# Mutations at the interface of a minibinder and lumazine synthase

## The starting design and how it sits

The target is bacterial 6,7-dimethyl-8-ribityllumazine synthase, an enzyme of riboflavin biosynthesis, and the binder has 65 residues. All structures and changes in binding described here are computational predictions, not experimental observations.

Target sequence: MAGPLKSGKVKTNINLSRKKFAIVVAEWNAEITEALYSGAVESLIKNGVKKQNIIRKTVPGTFELTLGSLWAAEDKSISAVISLGCVIQGDTPHFDYICQAVAYGITEVNIKTKKPVIFGVLTTLNKQQAIDRAGGKYGNKGEEAALTAISMLSF

Starting binder sequence: GTEEEERFYERLARELARELGIRRYVVFFYYDENGRIPAANVRLKSDDKVTYYRIDSRGRRRRPR

A model of the two together, with the target as the first chain:
Amino acid sequence: MAGPLKSGKVKTNINLSRKKFAIVVAEWNAEITEALYSGAVESLIKNGVKKQNIIRKTVPGTFELTLGSLWAAEDKSISAVISLGCVIQGDTPHFDYICQAVAYGITEVNIKTKKPVIFGVLTTLNKQQAIDRAGGKYGNKGEEAALTAISMLSF
Amino acid sequence: GTEEEERFYERLARELARELGIRRYVVFFYYDENGRIPAANVRLKSDDKVTYYRIDSRGRRRRPR
């Protein structure tokens, strides 16, 4: 959740109506990642982004977010990328490895493309914790990722 | 164009909501880089339960897992 205005909203004075965003979504744990996606889309629209300027790209799993985000970010018409995924510790024997690899990968994409590529990946011990953070009692990580993208564009 | 595709998904979402007895729903279109909409996500809310369905361009509906 964002700082003192813990509503999950960031006020900005830039006009977002002409900005294009890509949202790259992992299929693995799709119930969770679709909830993240809907939160991100709603947040962008609430902040003035036009729905047709929100481009959806789908990749198989969280590991593929790095390349998917790179391909999205290399499109010069895209101002920012929001990468959404969910890794639940009990689902994979490589939990720590996957989380570290995708975090590093997204960092590299930011540096290489010099535009915002936001790490919107839930890494939780179980599915309920992911549900709680994908529109449940602890908010929506996808919404947070969208607000972060907007903040970086106004930076 | 995309207006026709939007109407397609909106009609299917309305039919799905009616079938499920749910009045509150939102359609999220998956726009691609060419301005087309190969799929959409429908979020349906009943009391305190939220359910998602994906609808593809052939009109097939499925619950994400």

The binder lays its strands across a target helix bearing the acidic Glu31, Glu34 and Glu42. Binder Phe28 rests on target Ser38, Val41 and Glu42. In the following loop, binder Tyr30 lies against target Tyr37 and Arg56, while Tyr31 pairs its backbone with that of Arg56. The binder's C-terminal Pro64 and Arg65 meet the start of the helix, around target Ala30.

Salt bridges link binder Glu6 to target Lys51, Glu33 to Lys57, Arg43 to Glu42, and Arg54 to Glu27 and Glu34. Each variant is made from, and compared with, the best design so far, called the incumbent.

## Strand 1 and the following loop

V26R gives a better predicted binder than the starting design. Binder Val26, on strand 1, has no persistent contact with the target, whereas arginine lies against target Glu42 and forms a salt bridge with it. The gain probably comes from a side chain long enough to reach this carboxylate and opposite to it in charge. The variant becomes the incumbent.

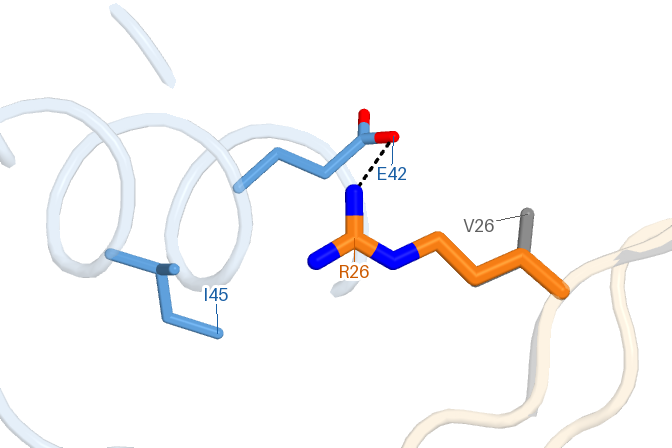
V26R near target Glu42 and Ile45, with the old side chain in gray, the new one in orange and target residues in blue. In every panel, a dashed line is a polar contact in that particular model; the text follows the consensus of the predictions, so the two can differ.

R26K/Y30D is predicted to be deleterious. Lys26 keeps the salt bridge to target Glu42 but not the packing. Asp30 forms a salt bridge with target Arg56 and a hydrogen bond with Tyr37, yet gives up tyrosine's packing on Tyr37 and its hydrogen bond to Glu34. Binder Phe29 also loses a backbone hydrogen bond to target Tyr37, and binder Arg54 its bridge to Glu27. The new charge pair apparently cannot offset these losses, and Arg26 and Tyr30 stay.

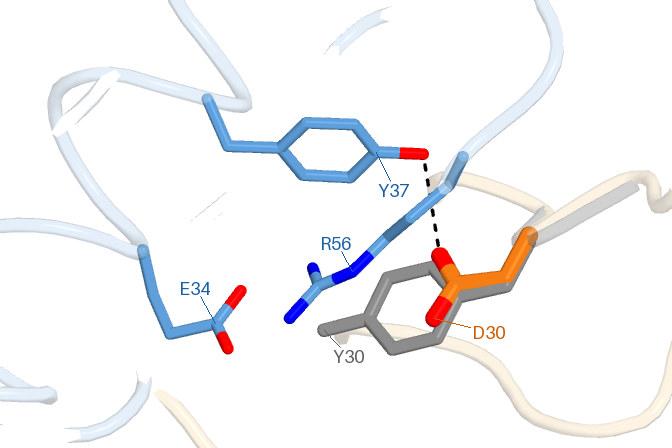
Y30D with target Glu34, Tyr37 and Arg56.

The F28Y/Y31F variant is a poorer predicted binder. Phe31 preserves tyrosine's contacts with target Lys51, Gln52 and Arg56. Tyr28 packs as before and adds a hydrogen bond to target Glu42, but binder Arg26 no longer packs against that glutamate and Arg43 loses its salt bridge to it. The new hydroxyl may compete with the arginines, although neither mutation is tested alone.

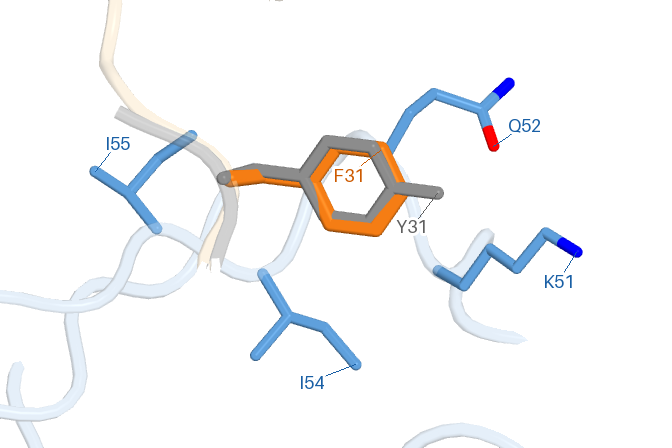
Y31F with target Lys51, Gln52, Ile54 and Ile55.

## The start of the target helix and the binder's periphery

Y52K/P64N is predicted to be strongly deleterious, and the variant cannot be placed reliably on the target. In the incumbent, binder Tyr52 on strand 3 covers target Glu34 and Ala35 and hydrogen-bonds to Ser38, while Pro64 sits on Ala30 and Glu34. Replacing both rings with flexible polar side chains plausibly weakens the packing along the helix.

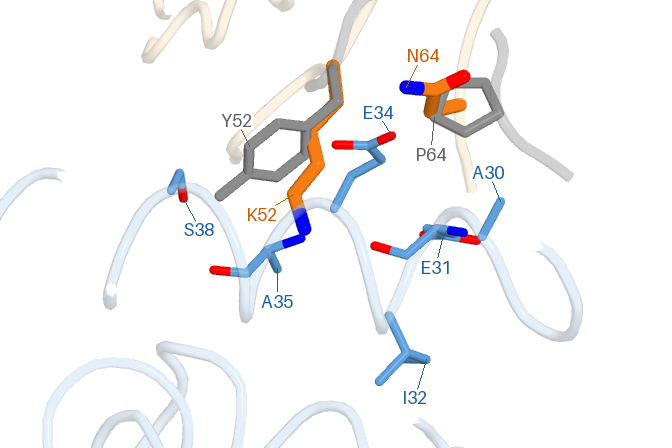
Y52K/P64N laid onto the earlier design's pose, with target Ala30, Glu31, Ile32, Glu34, Ala35 and Ser38.

E33D/P64F likewise yields a much poorer predicted binder, with an uncertain binding mode. Aspartate retains the charge of binder Glu33 but has less reach toward target Lys57. Phenylalanine is bulkier than Pro64 and lacks its backbone constraint. Either change could be responsible.

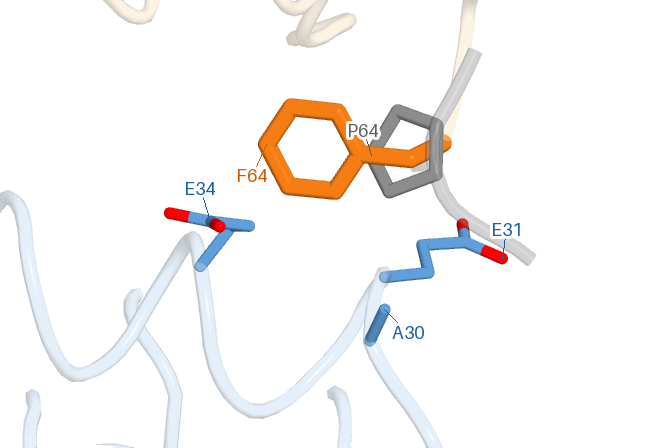
P64F laid onto the earlier design's pose, with target Ala30, Glu31 and Glu34.

D47P is predicted to be neutral. Neither aspartate nor proline in this binder loop makes a lasting target contact, which probably explains why the loss of charge and flexibility is tolerated. The incumbent keeps Asp47.

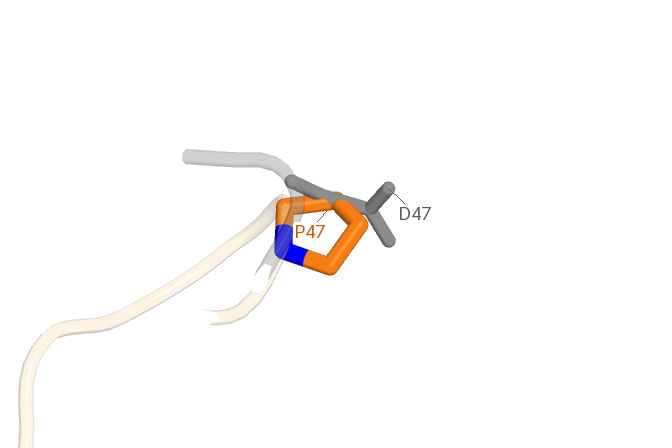
D47P, with no target residue close enough to be drawn.

The predicted effect of K49R is also neutral. This strand 3 position stays positively charged, and neither side chain engages the target consistently. The mutation is not carried forward.

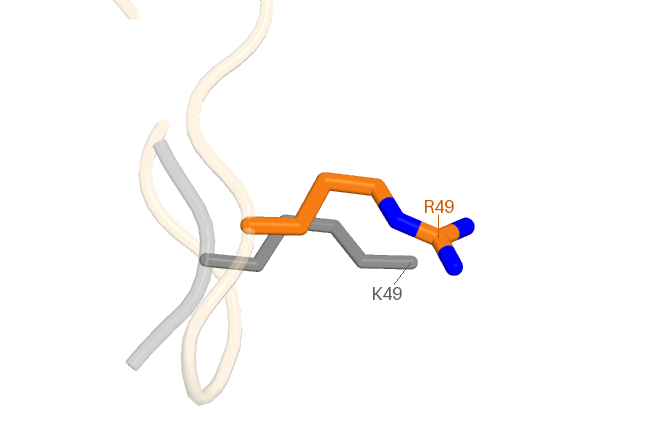
K49R, with no target residue within drawing range.

## Charged contacts around the site

R26M/E33F produces a far poorer predicted binder with no dependable docking position. Methionine is long but cannot pair with target Glu42 as Arg26 does, and phenylalanine cannot replace the salt bridge from binder Glu33 to target Lys57. Nonpolar groups seem ill suited to these charged partners, though the individual costs are unknown.

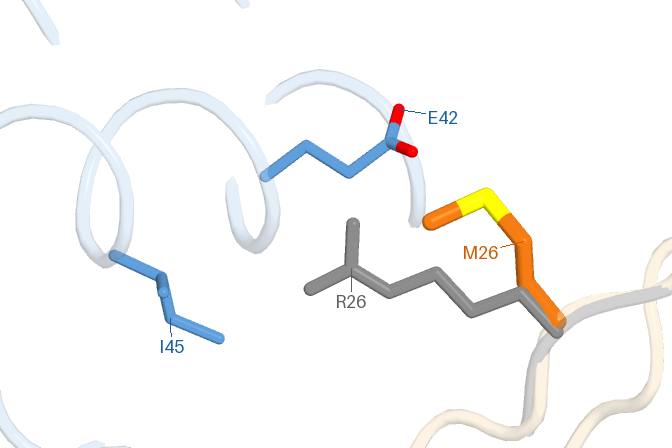
R26M laid onto the earlier design's pose, with target Glu42 and Ile45.

R54Q/R62P is predicted to be highly deleterious and leaves the binder's placement unresolved. In the incumbent, binder Arg54 bridges to target Glu27 and Glu34, and Arg62 on strand 4 also pairs with Glu27. Glutamine would relieve the like-charge approach of Arg54 to target Arg56, but the variant removes these salt bridges, and proline may distort the strand.

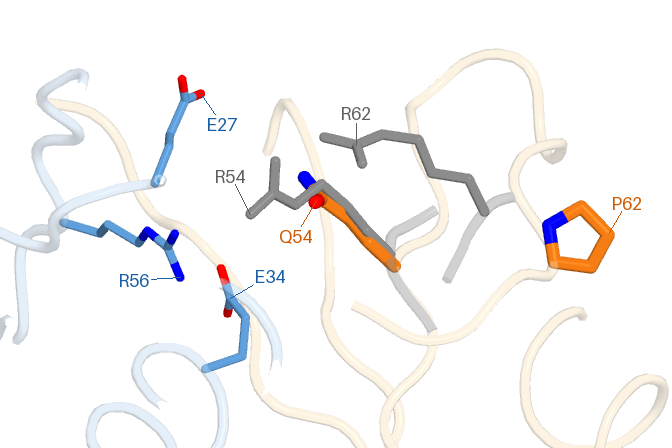
R54Q/R62P with target Glu27, Glu34 and Arg56.

## The middle of the target helix and its flanks

With Y30M, the design is a much poorer predicted binder. Methionine still lies against target Tyr37 and Arg56, and binder Tyr52 gains packing on Ser38, but Tyr30's hydrogen bonds to target Glu34 and Arg56 disappear. Because the hydroxyl and the flat ring are removed together, this variant does not distinguish their roles.

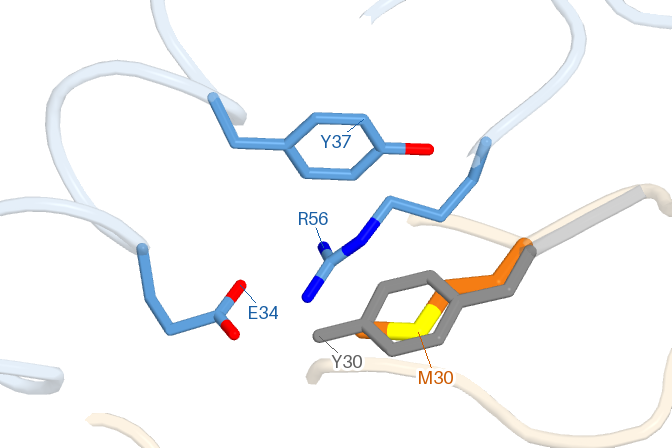
Y30M with target Glu34, Tyr37 and Arg56.

F28L/R65Y is predicted to be severely deleterious, and no trustworthy complex emerges. Leucine offers less surface than binder Phe28 to target Ser38, Val41 and Glu42. Binder Arg65 hydrogen-bonds to target Ala30 through its backbone, which tyrosine could in principle also do, but the mutation removes a positive charge near an acidic region.

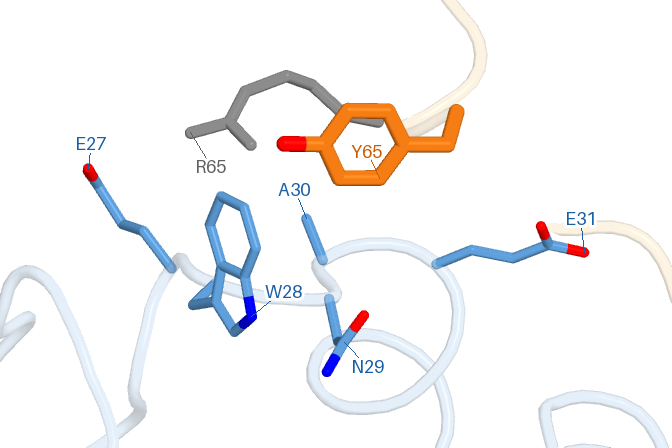
R65Y with target Glu27, Trp28, Asn29, Ala30 and Glu31.

E5L/N41L gives a much better predicted binder. Binder Asn41, on strand 2, only grazes target Glu34 in the incumbent, whereas leucine packs against it, presumably along the side chain's nonpolar stem. Binder Tyr30 meanwhile loses its hydrogen bond to target Arg56. Position 5, in the binder's helix, has no sustained target contact as either residue. Leu41 offers the more direct explanation, but Leu5 could contribute through the fold or net charge. Both mutations enter the new incumbent.

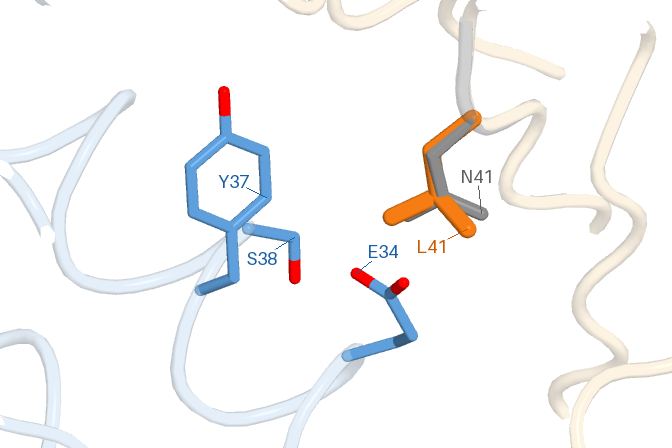
N41L with target Glu34, Tyr37 and Ser38.

R43M is predicted to be strongly deleterious, leaving no well-defined binding mode. The mutation removes the salt bridge between binder strand 2 and target Glu42 while keeping a long side chain. This suggests that the charge of Arg43 is needed even when Arg26 is available to the same glutamate.

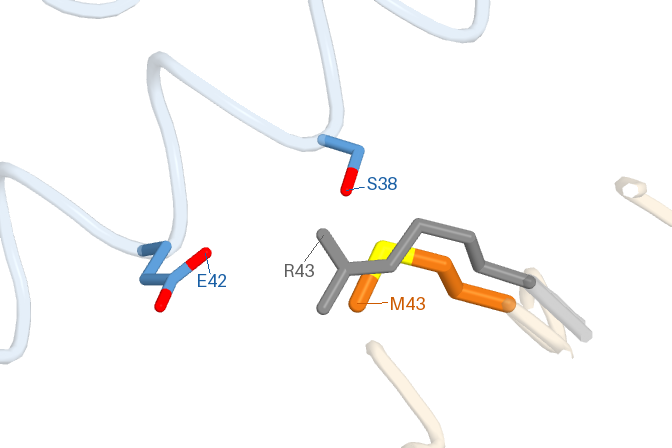
R43M with target Ser38 and Glu42.

## The binder's aromatic stretch and its neighbors

The F29E/Y31G variant is a far poorer predicted binder. Glu29 makes a salt bridge with target Lys51, but Phe29's backbone hydrogen bond to Tyr37 is gone. Gly31 merely brushes target Ile55 and Arg56, without tyrosine's packing on Lys51 and Gln52 or its backbone pairing with Arg56. Removing both rings and adding flexibility may loosen the whole segment.

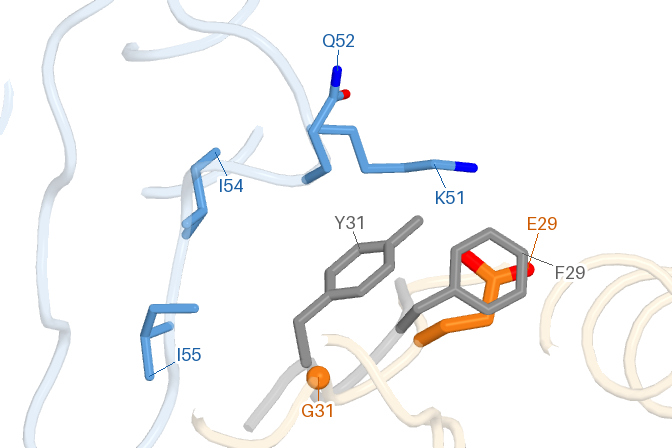
F29E/Y31G with target Lys51, Gln52, Ile54 and Ile55.

R26Y/P64Q is predicted to be highly deleterious, with the binder's position left in doubt. Tyrosine cannot reproduce the salt bridge from Arg26 to target Glu42, and glutamine replaces the compact proline resting on target Ala30, Glu31 and Glu34. Every variant lacking Pro64 fares much worse, although each carries a second mutation.

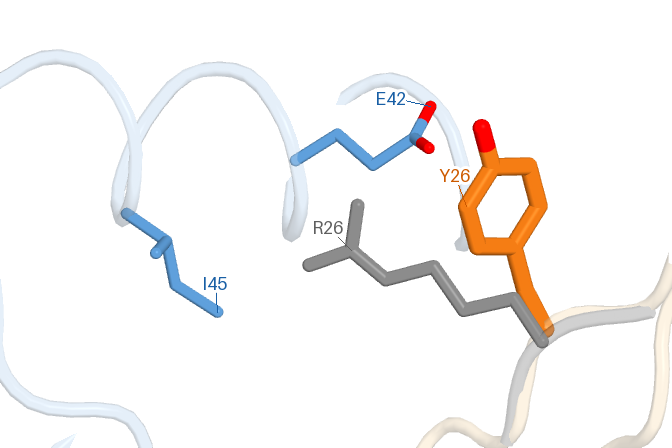
R26Y laid onto the earlier design's pose, with target Glu42 and Ile45.

Y30F is predicted to be neutral. Phenylalanine maintains the packing on target Tyr37 and Arg56, while the hydrogen bond to Glu34 is lost, as is the one from binder Phe29's backbone to Tyr37. Set beside the methionine and aspartate variants, this suggests that the ring matters more than the hydroxyl, though those were made from an earlier incumbent. Tyr30 is retained.

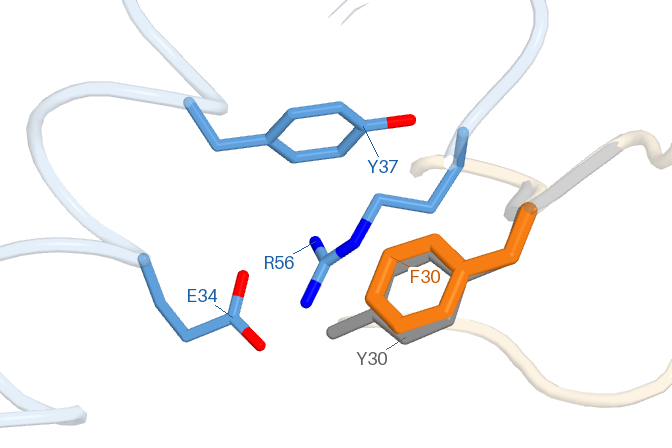
Y30F with target Glu34, Tyr37 and Arg56.

F28L/D32L results in a much poorer predicted binder that cannot be positioned with any certainty. Binder Asp32 has only marginal contact with target Ile55, but may help shape its loop. Leucine again replaces the Phe28 ring over the target helix. Both F28L variants lose a defined pose, which casts suspicion on that mutation without isolating it.

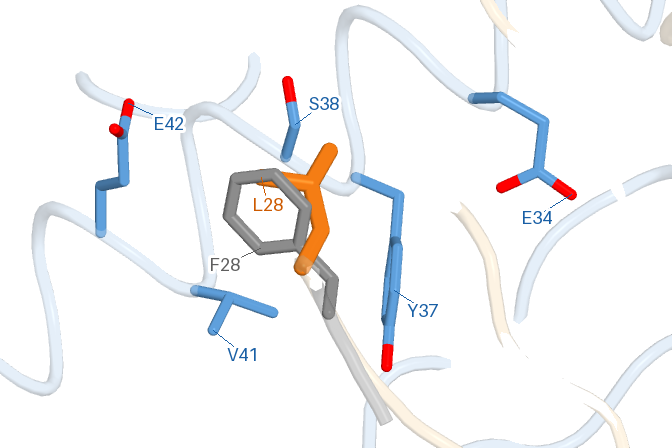
F28L laid onto the earlier design's pose, with target Glu34, Tyr37, Ser38, Val41 and Glu42.

## The resulting complex

The best design carries E5L/V26R/N41L. It is a far better predicted binder than the starting design, and its interface is modelled with confidence.

Final binder sequence: GTEELERFYERLARELARELGIRRYRVFFYYDENGRIPAALVRLKSDDKVTYYRIDSRGRRRRPR

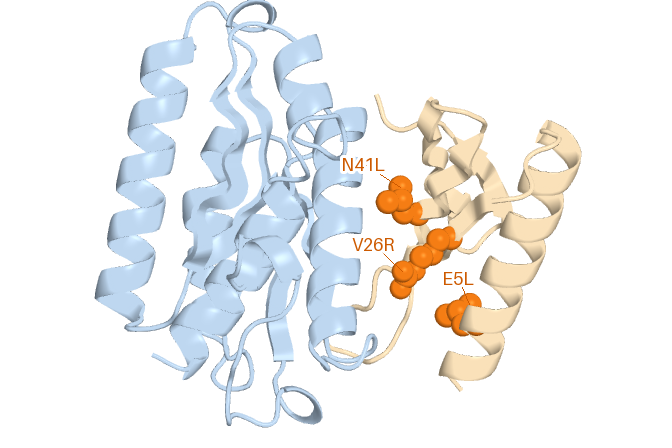
The final complex, with the target in pale blue, the binder in pale orange and the side chains that differ from the start as orange spheres.

## What this target wants from a binder

The predictions favor positive charge facing the target's glutamates. Single mutations support arginine at binder positions 26 and 43, both directed at target Glu42. Paired mutations give weaker support for keeping Arg54 and Arg62 near target Glu27, and Glu33 opposite target Lys57.

Between these charges, the predictions favor close packing. Binder position 30 calls for an aromatic ring, tyrosine or phenylalanine, against target Tyr37 and Arg56. Leucine at position 41 appears to suit target Glu34, though its benefit is seen only together with Leu5. Phe28, Tyr52 and Pro64 along the target helix, and Phe29 and Tyr31 beside it, are best retained on the evidence of paired mutations. Binder positions 47 and 49 tolerate the changes tried, with no predicted gain.

The changes to avoid are removing the charges that face Glu42, replacing interface rings with small or flexible side chains, and adding a polar contact at the expense of existing packing or salt bridges.